Shaping an antibody against chloroplast IF-1

A cysteine lies just past an asparagine–glycine turn in chloroplastic translation initiation factor IF-1, on a surface of short strands and loops. The binder is an antibody Fv, its heavy and light chains each numbered sequentially. All structures and effects described here come from computational prediction, not from measurement.

The target sequence is: MKKQNLIDMEGIVTESPPNAMFRVCLDNGCQVPTHISGKIRRNYVRILPGDRVKVELSPYDLTKGRITYRFRNKRTSGTQQ

The starting design is: VH: EVQLVQSGAEVKKPGASVKVSCKASGYTATDHITHWVRQAPGQGLEWMGRIRPSSGSTNYAQKFQGRVTMTRDTSISTAYMELSRLRSDDTAVYYCARHGLDYWGQGTLVTVSS VL: QSVLTQPPSVSEAPRQRVTISCSGSSSNFELQIIHWYQQLPGKAPKLLIYYNTFRHAGVSDRFSGSKSGTSASLAISGLQSEDEADYYCAAQSFFSPRAVFGGGTKLTVL

A model of the two together, with the target as the first chain:
């Protein structure tokens, strides 16, 4: 039974393979498989490892999450010269 | 290659404190939380808490609240776990692990004996 | 204060299939993400299955995970003597940074 609606969480992309299935480390430490949303695809937003993203999840459909937003400034942490 | 390397074994008396270090390599440490998990001899795994190195934010298991302090030094990609007021039942191997509990340090044996 | 319950031990013959169960309280288990770990004697735990059913990199497809209701299972097919180890389930929540481990299951391959 689906009592709870989708949940938004934030995380860091850890893998960006060619098949558009991304692994995201959520802020709680869970690593989840994700795909990009139609909005991300329609706007040609490129998702790369290290990007901070918002992920939409259902606790009752745990097969994968959905990336709905990319935050713009998270790639500068700890990797700058 | 992702690697977590912990400090060496320690022998402590009851009432003392211990501080275990965990140095990360092969990944950007500030992008990942660090968990601490212990295992008493012959027993199972027990989650102690976690720290987010980017902010220093922590969350501790209720059992350890008030006795454990988790810190980090982002300049050397190292997390620390300090456990105070040690007692004999704190004898255990202490592990650090990366965010999804996917990569673990080698473990640090802490023995508490009088 | 979640508890994950595993059988203390299981055994099965070489080349057969074994299933290790992991169960928790019904009210919290539905929302939890289950991982599975193998621990060889004297070694750190090794991740086998994350997010209920996904195999970690380098893990044989002889290992599979499932979850439904208040129970999750690790299945190991084609048992080999090298599979003798302790196996742990662990749970994390979408809403909490906390993790909970089951008590562990000792697998013996007869």
């Amino acid at each position: 039974m689906k009592k709870q609606n989708l949940i938004d969480m934030e995380g860091i992309v850890t893998e960006s393979p060619p098949n558009a299935m991304f692994r995201v480390c959520l802020d709680n430490g869970c690593q989840v498989p994700t795909h990009i949303s139609g909005k991300i695809r329609r706007n040609y937003v490129r998702i790369l490892p290290g990007d901070r993203v918002k992920v939409e999840l259902s606790p009752y459909d745990l097969t994968k999450g959905r990336i709905t937003y990319r935050f713009r400034n998270k790639r500068t942490s700890g990797t700058q010269q | 290659e992702v690697q977590l390397v912990q400090s060496g074994a320690e022998v402590k008396k009851p009432g003392a404190s211990v501080k275990v270090s965990c140095k990360a390599s092969g990944y950007t440490a500030t992008d990942h939380i660090t968990h601490w998990v212990r295992q008493a001899p012959g027993q199972g795994l027990e989650w102690m808490g976690r720290i987010r190195p980017s902010s220093g934010s922590t969350n501790y298991a209720q059992k350890f609240q008030g006795r454990v302090t988790m810190t980090r030094d982002t300049s050397i990609s190292t997390a620390y776990m300090e456990l105070s007021r040690l007692r004999s039942d704190d004898t255990a191997v202490y592990y650090c692990a990366r965010h999804g509990l996917d990569y673990w340090g080698q473990g640090t044996l802490v023995t508490v004996s009088s | 204060q979640s508890v994950l319950t595993q059988p203390p031990s299981v055994s099965e013959a070489p080349r057969q299939r074994v299933t290790i169960s992991c169960s928790g309280s019904s009210s919290n288990f539905e929302l939890q993400i289950i991982h599975w770990y193998q621990q060889l004697p004297g070694k750190a735990p090794k991740l086998l299955i994350y997010y209920n059913t996904f195999r970690h990199a380098g893990v044989s497809d002889r290992f599979s995970g499932s979850k439904s209701g208040t129970s999750a299972s690790l299945a190991i097919s084609g048992l080999q003597s090298e599979d003798e180890a302790d196996y742990y389930c662990a749970a994390q929540s979408f809403f909490s940074p906390r993790a909970v481990f089951g008590g562990g299951t000792k697998l013996t391959v007869l």

The starting design, which has no reliable predicted pose, serves as the running best. The first design adds heavy I33Y and H99L with light F54Y and S96V, and it would seem that these leave affinity lower. Neither version settles on the target, so no contact explains the drop.

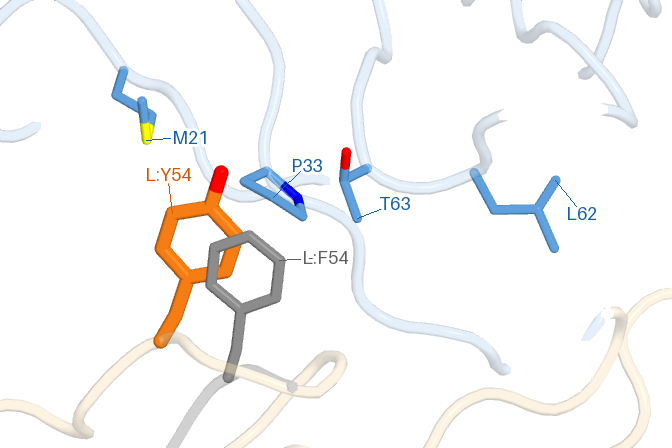
Light F54Y is shown near target M21, P33, L62 and T63, with the old side chain gray, the new one orange and target residues blue. The close-ups each come from a single predicted structure, whose polar contacts are dashed; some don't hold up in repeat predictions, and the text doesn't count them.

Following light H56D and A57K, in CDR-L2, the complex shows improved predicted binding. A defined pose appears. Light D56 forms a salt bridge with target R23, although it also lies near the like charge of target E15, against which light K57 rests. The acid and base plausibly complement this mixed-charge patch, but their shares cannot be separated. Both changes enter the running best.

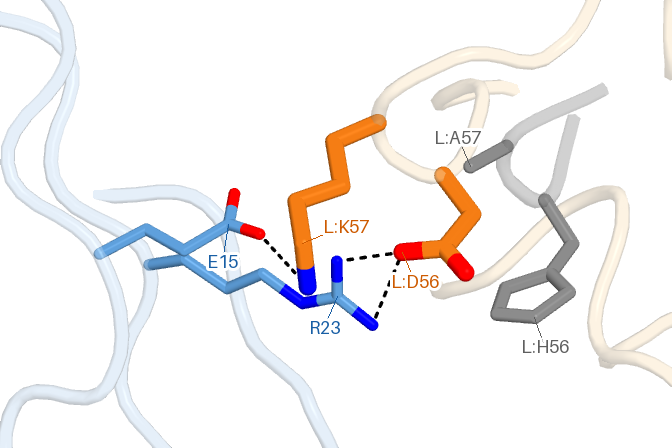
Light H56D and A57K are shown with target E15 and R23.

Heavy T28I, D31P and I33N with light F54V make a binder predicted to be neither appreciably tighter nor looser. Heavy D31 gives up its packing on target I12 and its salt bridge to target R75, while the proline and heavy I28 meet target T76 and S77, respectively. Heavy N33 only grazes the target, and light V54 keeps target P33 but loses M21. Gains may offset losses, and nothing is carried forward.

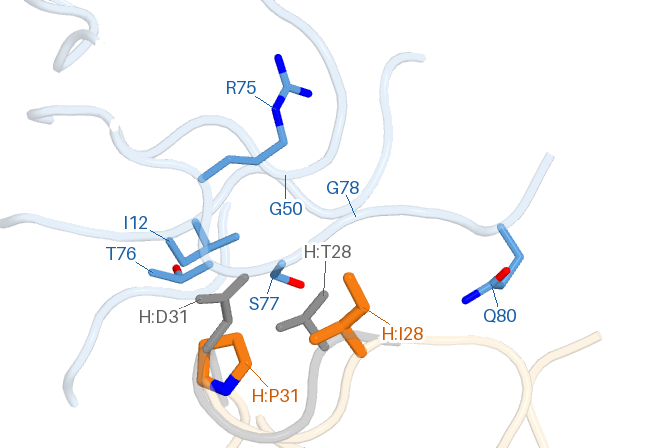
Heavy D31P and T28I are shown with target I12, R75, T76 and S77.

The heavy G100Q, light Y51D variant, modelled with the target, is seemingly a much weaker binder. No dependable pose remains. Heavy G100, in CDR-H3, lay close to target C25, G29 and Q31, where a glutamine may not fit. Light Y51 covered target V32, P33 and L62, a nonpolar patch poorly suited to aspartate. Either change could be responsible.

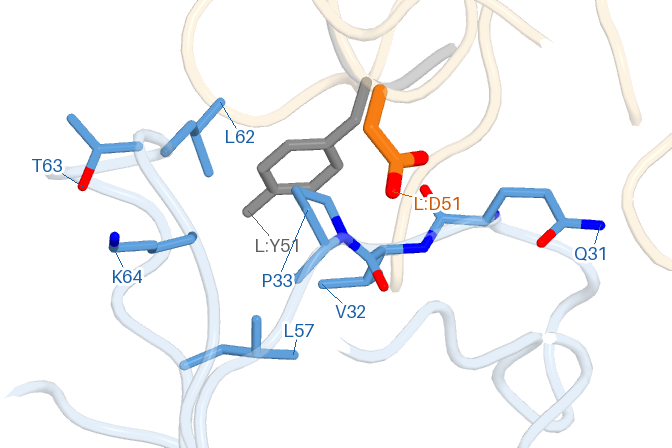
Light Y51D, laid onto the earlier pose, is shown with target V32, P33 and L62.

For predicted binding, heavy G26R with light L31D is about neutral. Heavy position 26 stays clear of the target. In CDR-L1, the leucine's packing on target Y60 gives way to a faint touch on target L62. Elsewhere, heavy D102 gains a salt bridge to target R23 while light F94 loses target P59, so contacts shift without net benefit. The running best stands.

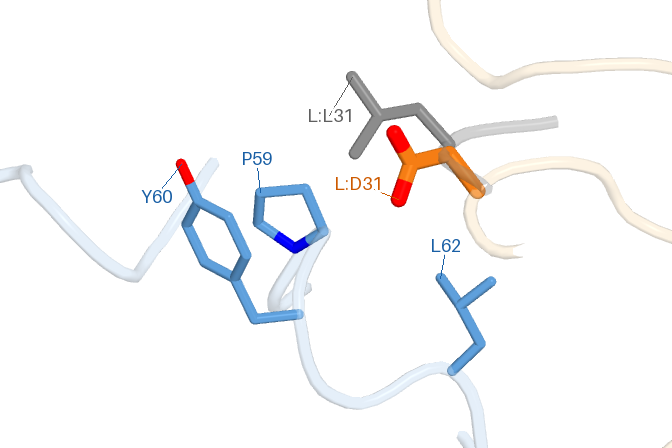
Light L31D is shown with target P59, Y60 and L62.

With heavy G26E, R52S and D102Y and light S96R, the binder likely ranks below the running best. The pose becomes uncertain. Heavy R52 had hydrogen-bonded to the backbone of target D27, and heavy D102 to target Q31. Serine may be too short to replace the one, and tyrosine too bulky for the other, while light R96 could crowd target N28.

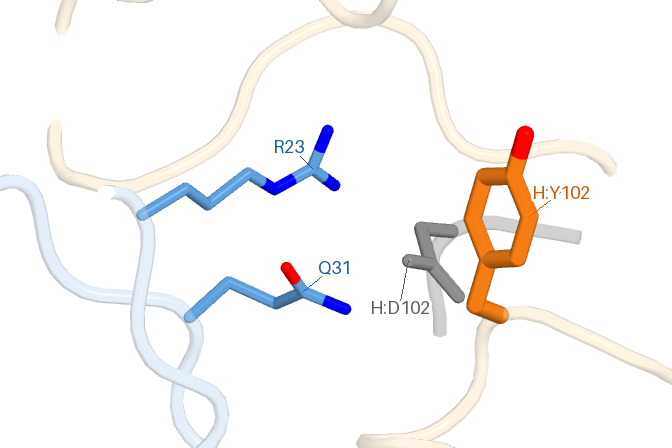
Heavy D102Y is shown with target R23 and Q31.

It would seem that heavy T28D and G100N with light I33V and F54Y leave affinity lower. Again the model cannot place the binder reliably. Heavy position 100 acquires a side chain close to the target, and light I33, which lay against target C30, is shortened. Light F54 had covered target M21 and P33. The loss cannot be assigned to one change.

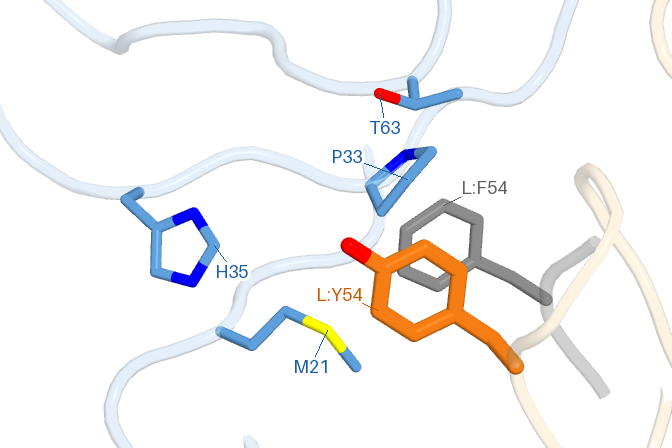
Light F54Y is shown with target M21, P33, H35 and T63.

Following heavy H99W and light S96P, the complex shows severely impaired predicted binding. Heavy H99 had nestled against target C25, L26 and G29, hydrogen-bonding to the backbone of L26. Tryptophan may be too large there, and proline restricts CDR-L3 beside target N28 and removes a backbone hydrogen-bond donor. No trustworthy pose survives.

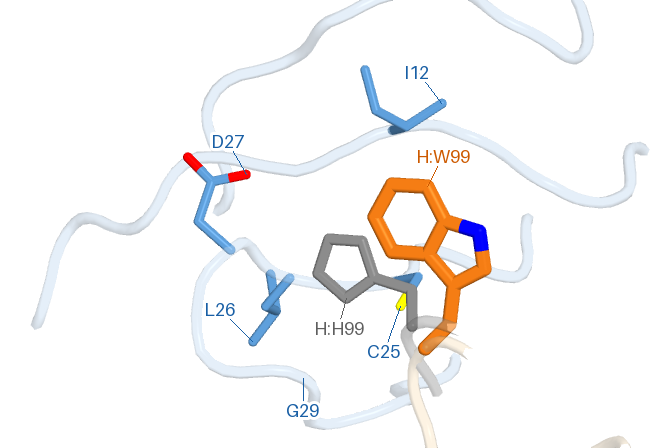
Heavy H99W is shown with target C25, L26, D27 and G29.

Heavy R52K and L101Y likely make the binder neither tighter nor looser than the running best. The lysine, in CDR-H2, drops arginine's bond to the backbone of target D27, and heavy position 101 has no lasting contact in either form. Light Q92 gains a bond to the backbone of target N28 and light Y51 reaches target T63, perhaps compensating. Neither change is kept.

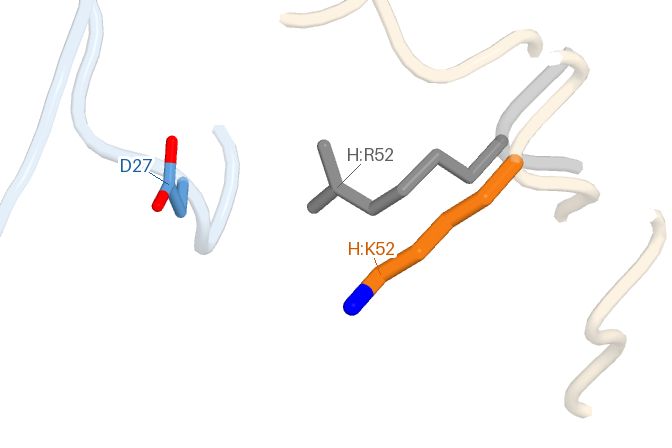
Heavy R52K is shown with target D27.

The design bearing heavy G26S, T28N and R98T with light Y51P is, as modelled, a far weaker binder. It has no dependable pose. The replaced heavy residues made little or no contact, with R98 merely brushing target T14. Removing the light Y51 ring from target V32, P33 and L62 is the likeliest cause, though it is not tested alone.

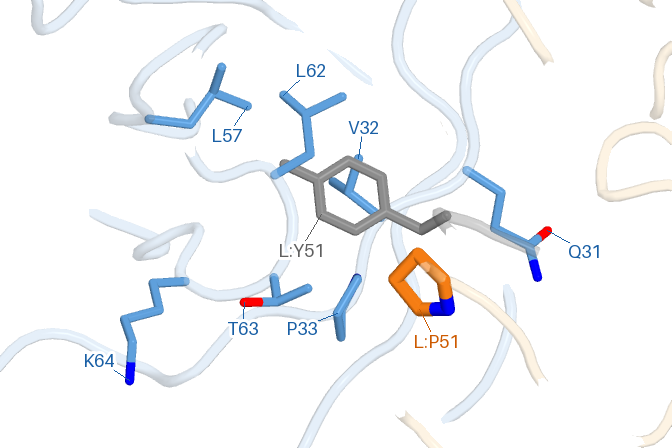
Light Y51P is shown with target V32, P33 and L62.

For predicted binding, heavy I33P with light F54Y is beneficial. Heavy position 33 loses a faint touch on target D27, and light Y54 keeps target P33 but not M21. The gains lie elsewhere, as heavy H99 bonds to the backbone of target D27 and packs against N28. Proline may adjust the neighboring loops, but this is inference. Light F54Y also appeared in poorer designs, so its own contribution is unclear. Both changes join the running best.

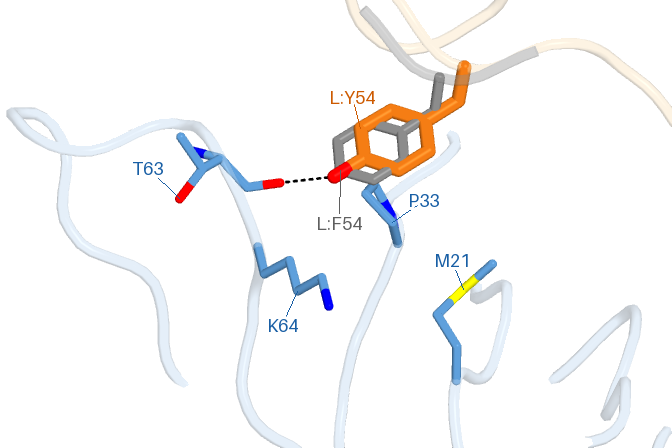
Light F54Y is shown with target M21, P33 and T63.

With heavy R52N and G100M, the binder is expected to rank far below the running best. The pose is lost. Heavy R52 only skimmed target D27, whereas the backbone of heavy G100 now hydrogen-bonded to target Q31. A methionine side chain probably obstructs so close an approach.

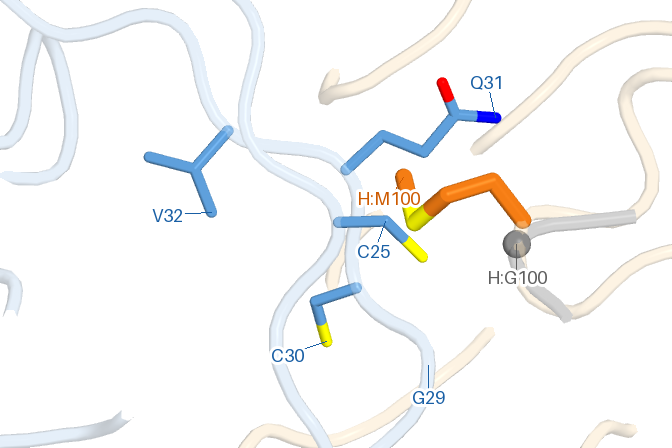
Heavy G100M, laid onto the earlier pose, is shown with target C25, G29, C30 and Q31.

It would seem that heavy H32F and R52K with light L31R and F94V leave affinity higher. In CDR-H1, phenylalanine packs against target I12, T14 and C25, where histidine only grazed the first two. Heavy K52 hydrogen-bonds to target N28, while light R31 makes only glancing contacts around target P59. Light V94 gives up target M9 and L26 and a bond to N28, but retains C30, L57 and L62 and pairs its backbone with that of C30. Neighboring light F95 takes up target I7 and M9. Better nonpolar fit may explain the gain, though no change is isolated. All four enter the running best.

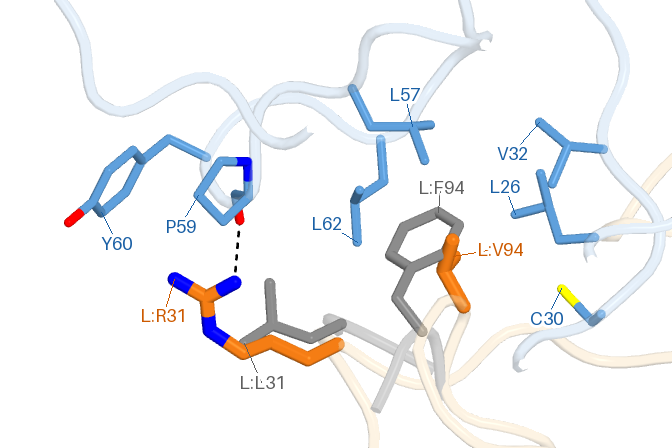
Light F94V and L31R are shown with target C30, L57, P59 and L62, the old binder laid onto the new pose.

Following heavy G100K and light Y50F, Y51H and S96D, the complex shows greatly impaired predicted binding. The model finds no convincing pose. Heavy G100 had bonded to target Q31, framework residue light Y50 lay against target R23 and Q31, and light S96 paired its backbone with target N28. Light Y51 spanned target C30 to P33 and bonded to the backbone of L62, a reach histidine probably lacks. Any of these changes could contribute.

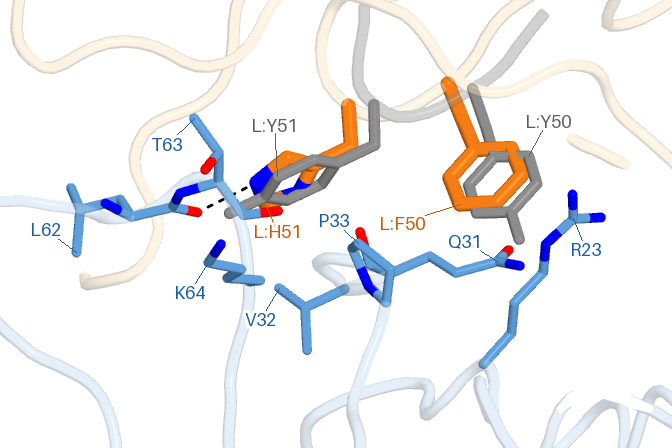
Light Y51H and Y50F are shown with target R23, Q31, V32, P33 and L62.

Heavy A29V and H99Q likely make the binder looser than the running best. Heavy position 29 remains out of contact. Glutamine preserves histidine's packing on target C25 and its bond to the L26 backbone, while exchanging a backbone bond to target G29 for one to D27. Heavy K52 loses target N28, but heavy D102 gains a bond to target Q31. These contacts do not clearly explain the decline, and the changes are dropped.

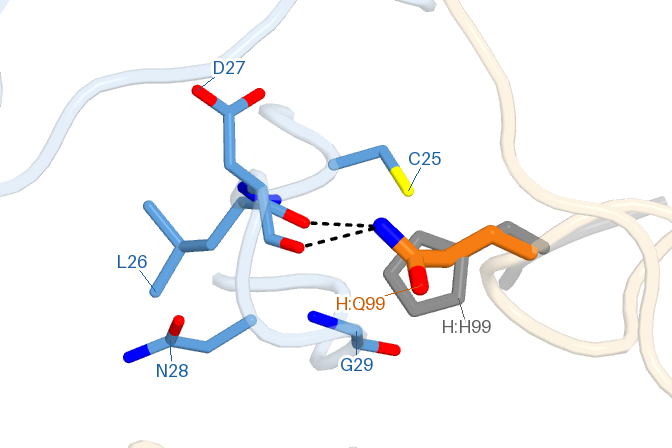
Heavy H99Q is shown with target C25, L26, D27 and G29.

The best design overall therefore carries heavy H32F, I33P and R52K with light L31R, F54Y, H56D, A57K and F94V. Its predicted binding is far better than that of the start, with moderate confidence in the interface.

Its sequence is: VH: EVQLVQSGAEVKKPGASVKVSCKASGYTATDFPTHWVRQAPGQGLEWMGRIKPSSGSTNYAQKFQGRVTMTRDTSISTAYMELSRLRSDDTAVYYCARHGLDYWGQGTLVTVSS VL: QSVLTQPPSVSEAPRQRVTISCSGSSSNFERQIIHWYQQLPGKAPKLLIYYNTYRDKGVSDRFSGSKSGTSASLAISGLQSEDEADYYCAAQSVFSPRAVFGGGTKLTVL

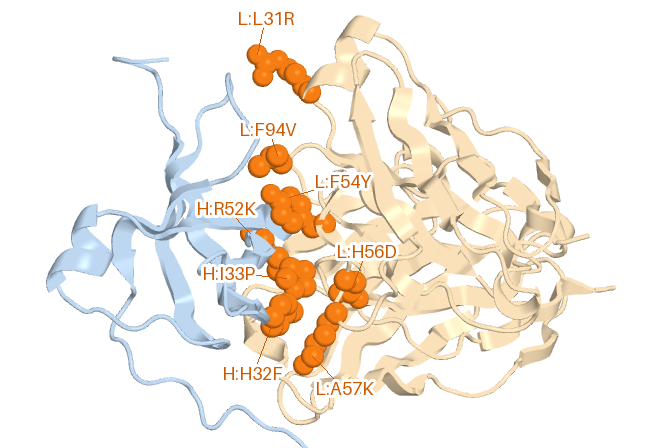
The whole final complex is shown with the target pale blue, the binder pale orange and the side chains that differ from the start as orange spheres.

The predictions favor a binder that closely follows the target backbone from C25 to Q31. Histidine at heavy 99, glycine at heavy 100, valine at light 94 and serine at light 96 hydrogen-bond along this stretch, and lysine at heavy 52 reaches target N28. Nonpolar packing flanks it, with phenylalanine at heavy 32 on target I12, T14 and C25, phenylalanine at light 95 on target I7, M9, L57 and P59, and tyrosine at light 51 on target V32, P33 and L62. At light 56, the models favor an acid facing target R23.

They argue against adding a side chain at heavy 100, removing the tyrosine at light 51, or replacing heavy H99 or light S96. Every design that does so is predicted to bind worse, although each also carries other changes, so these preferences remain inferences.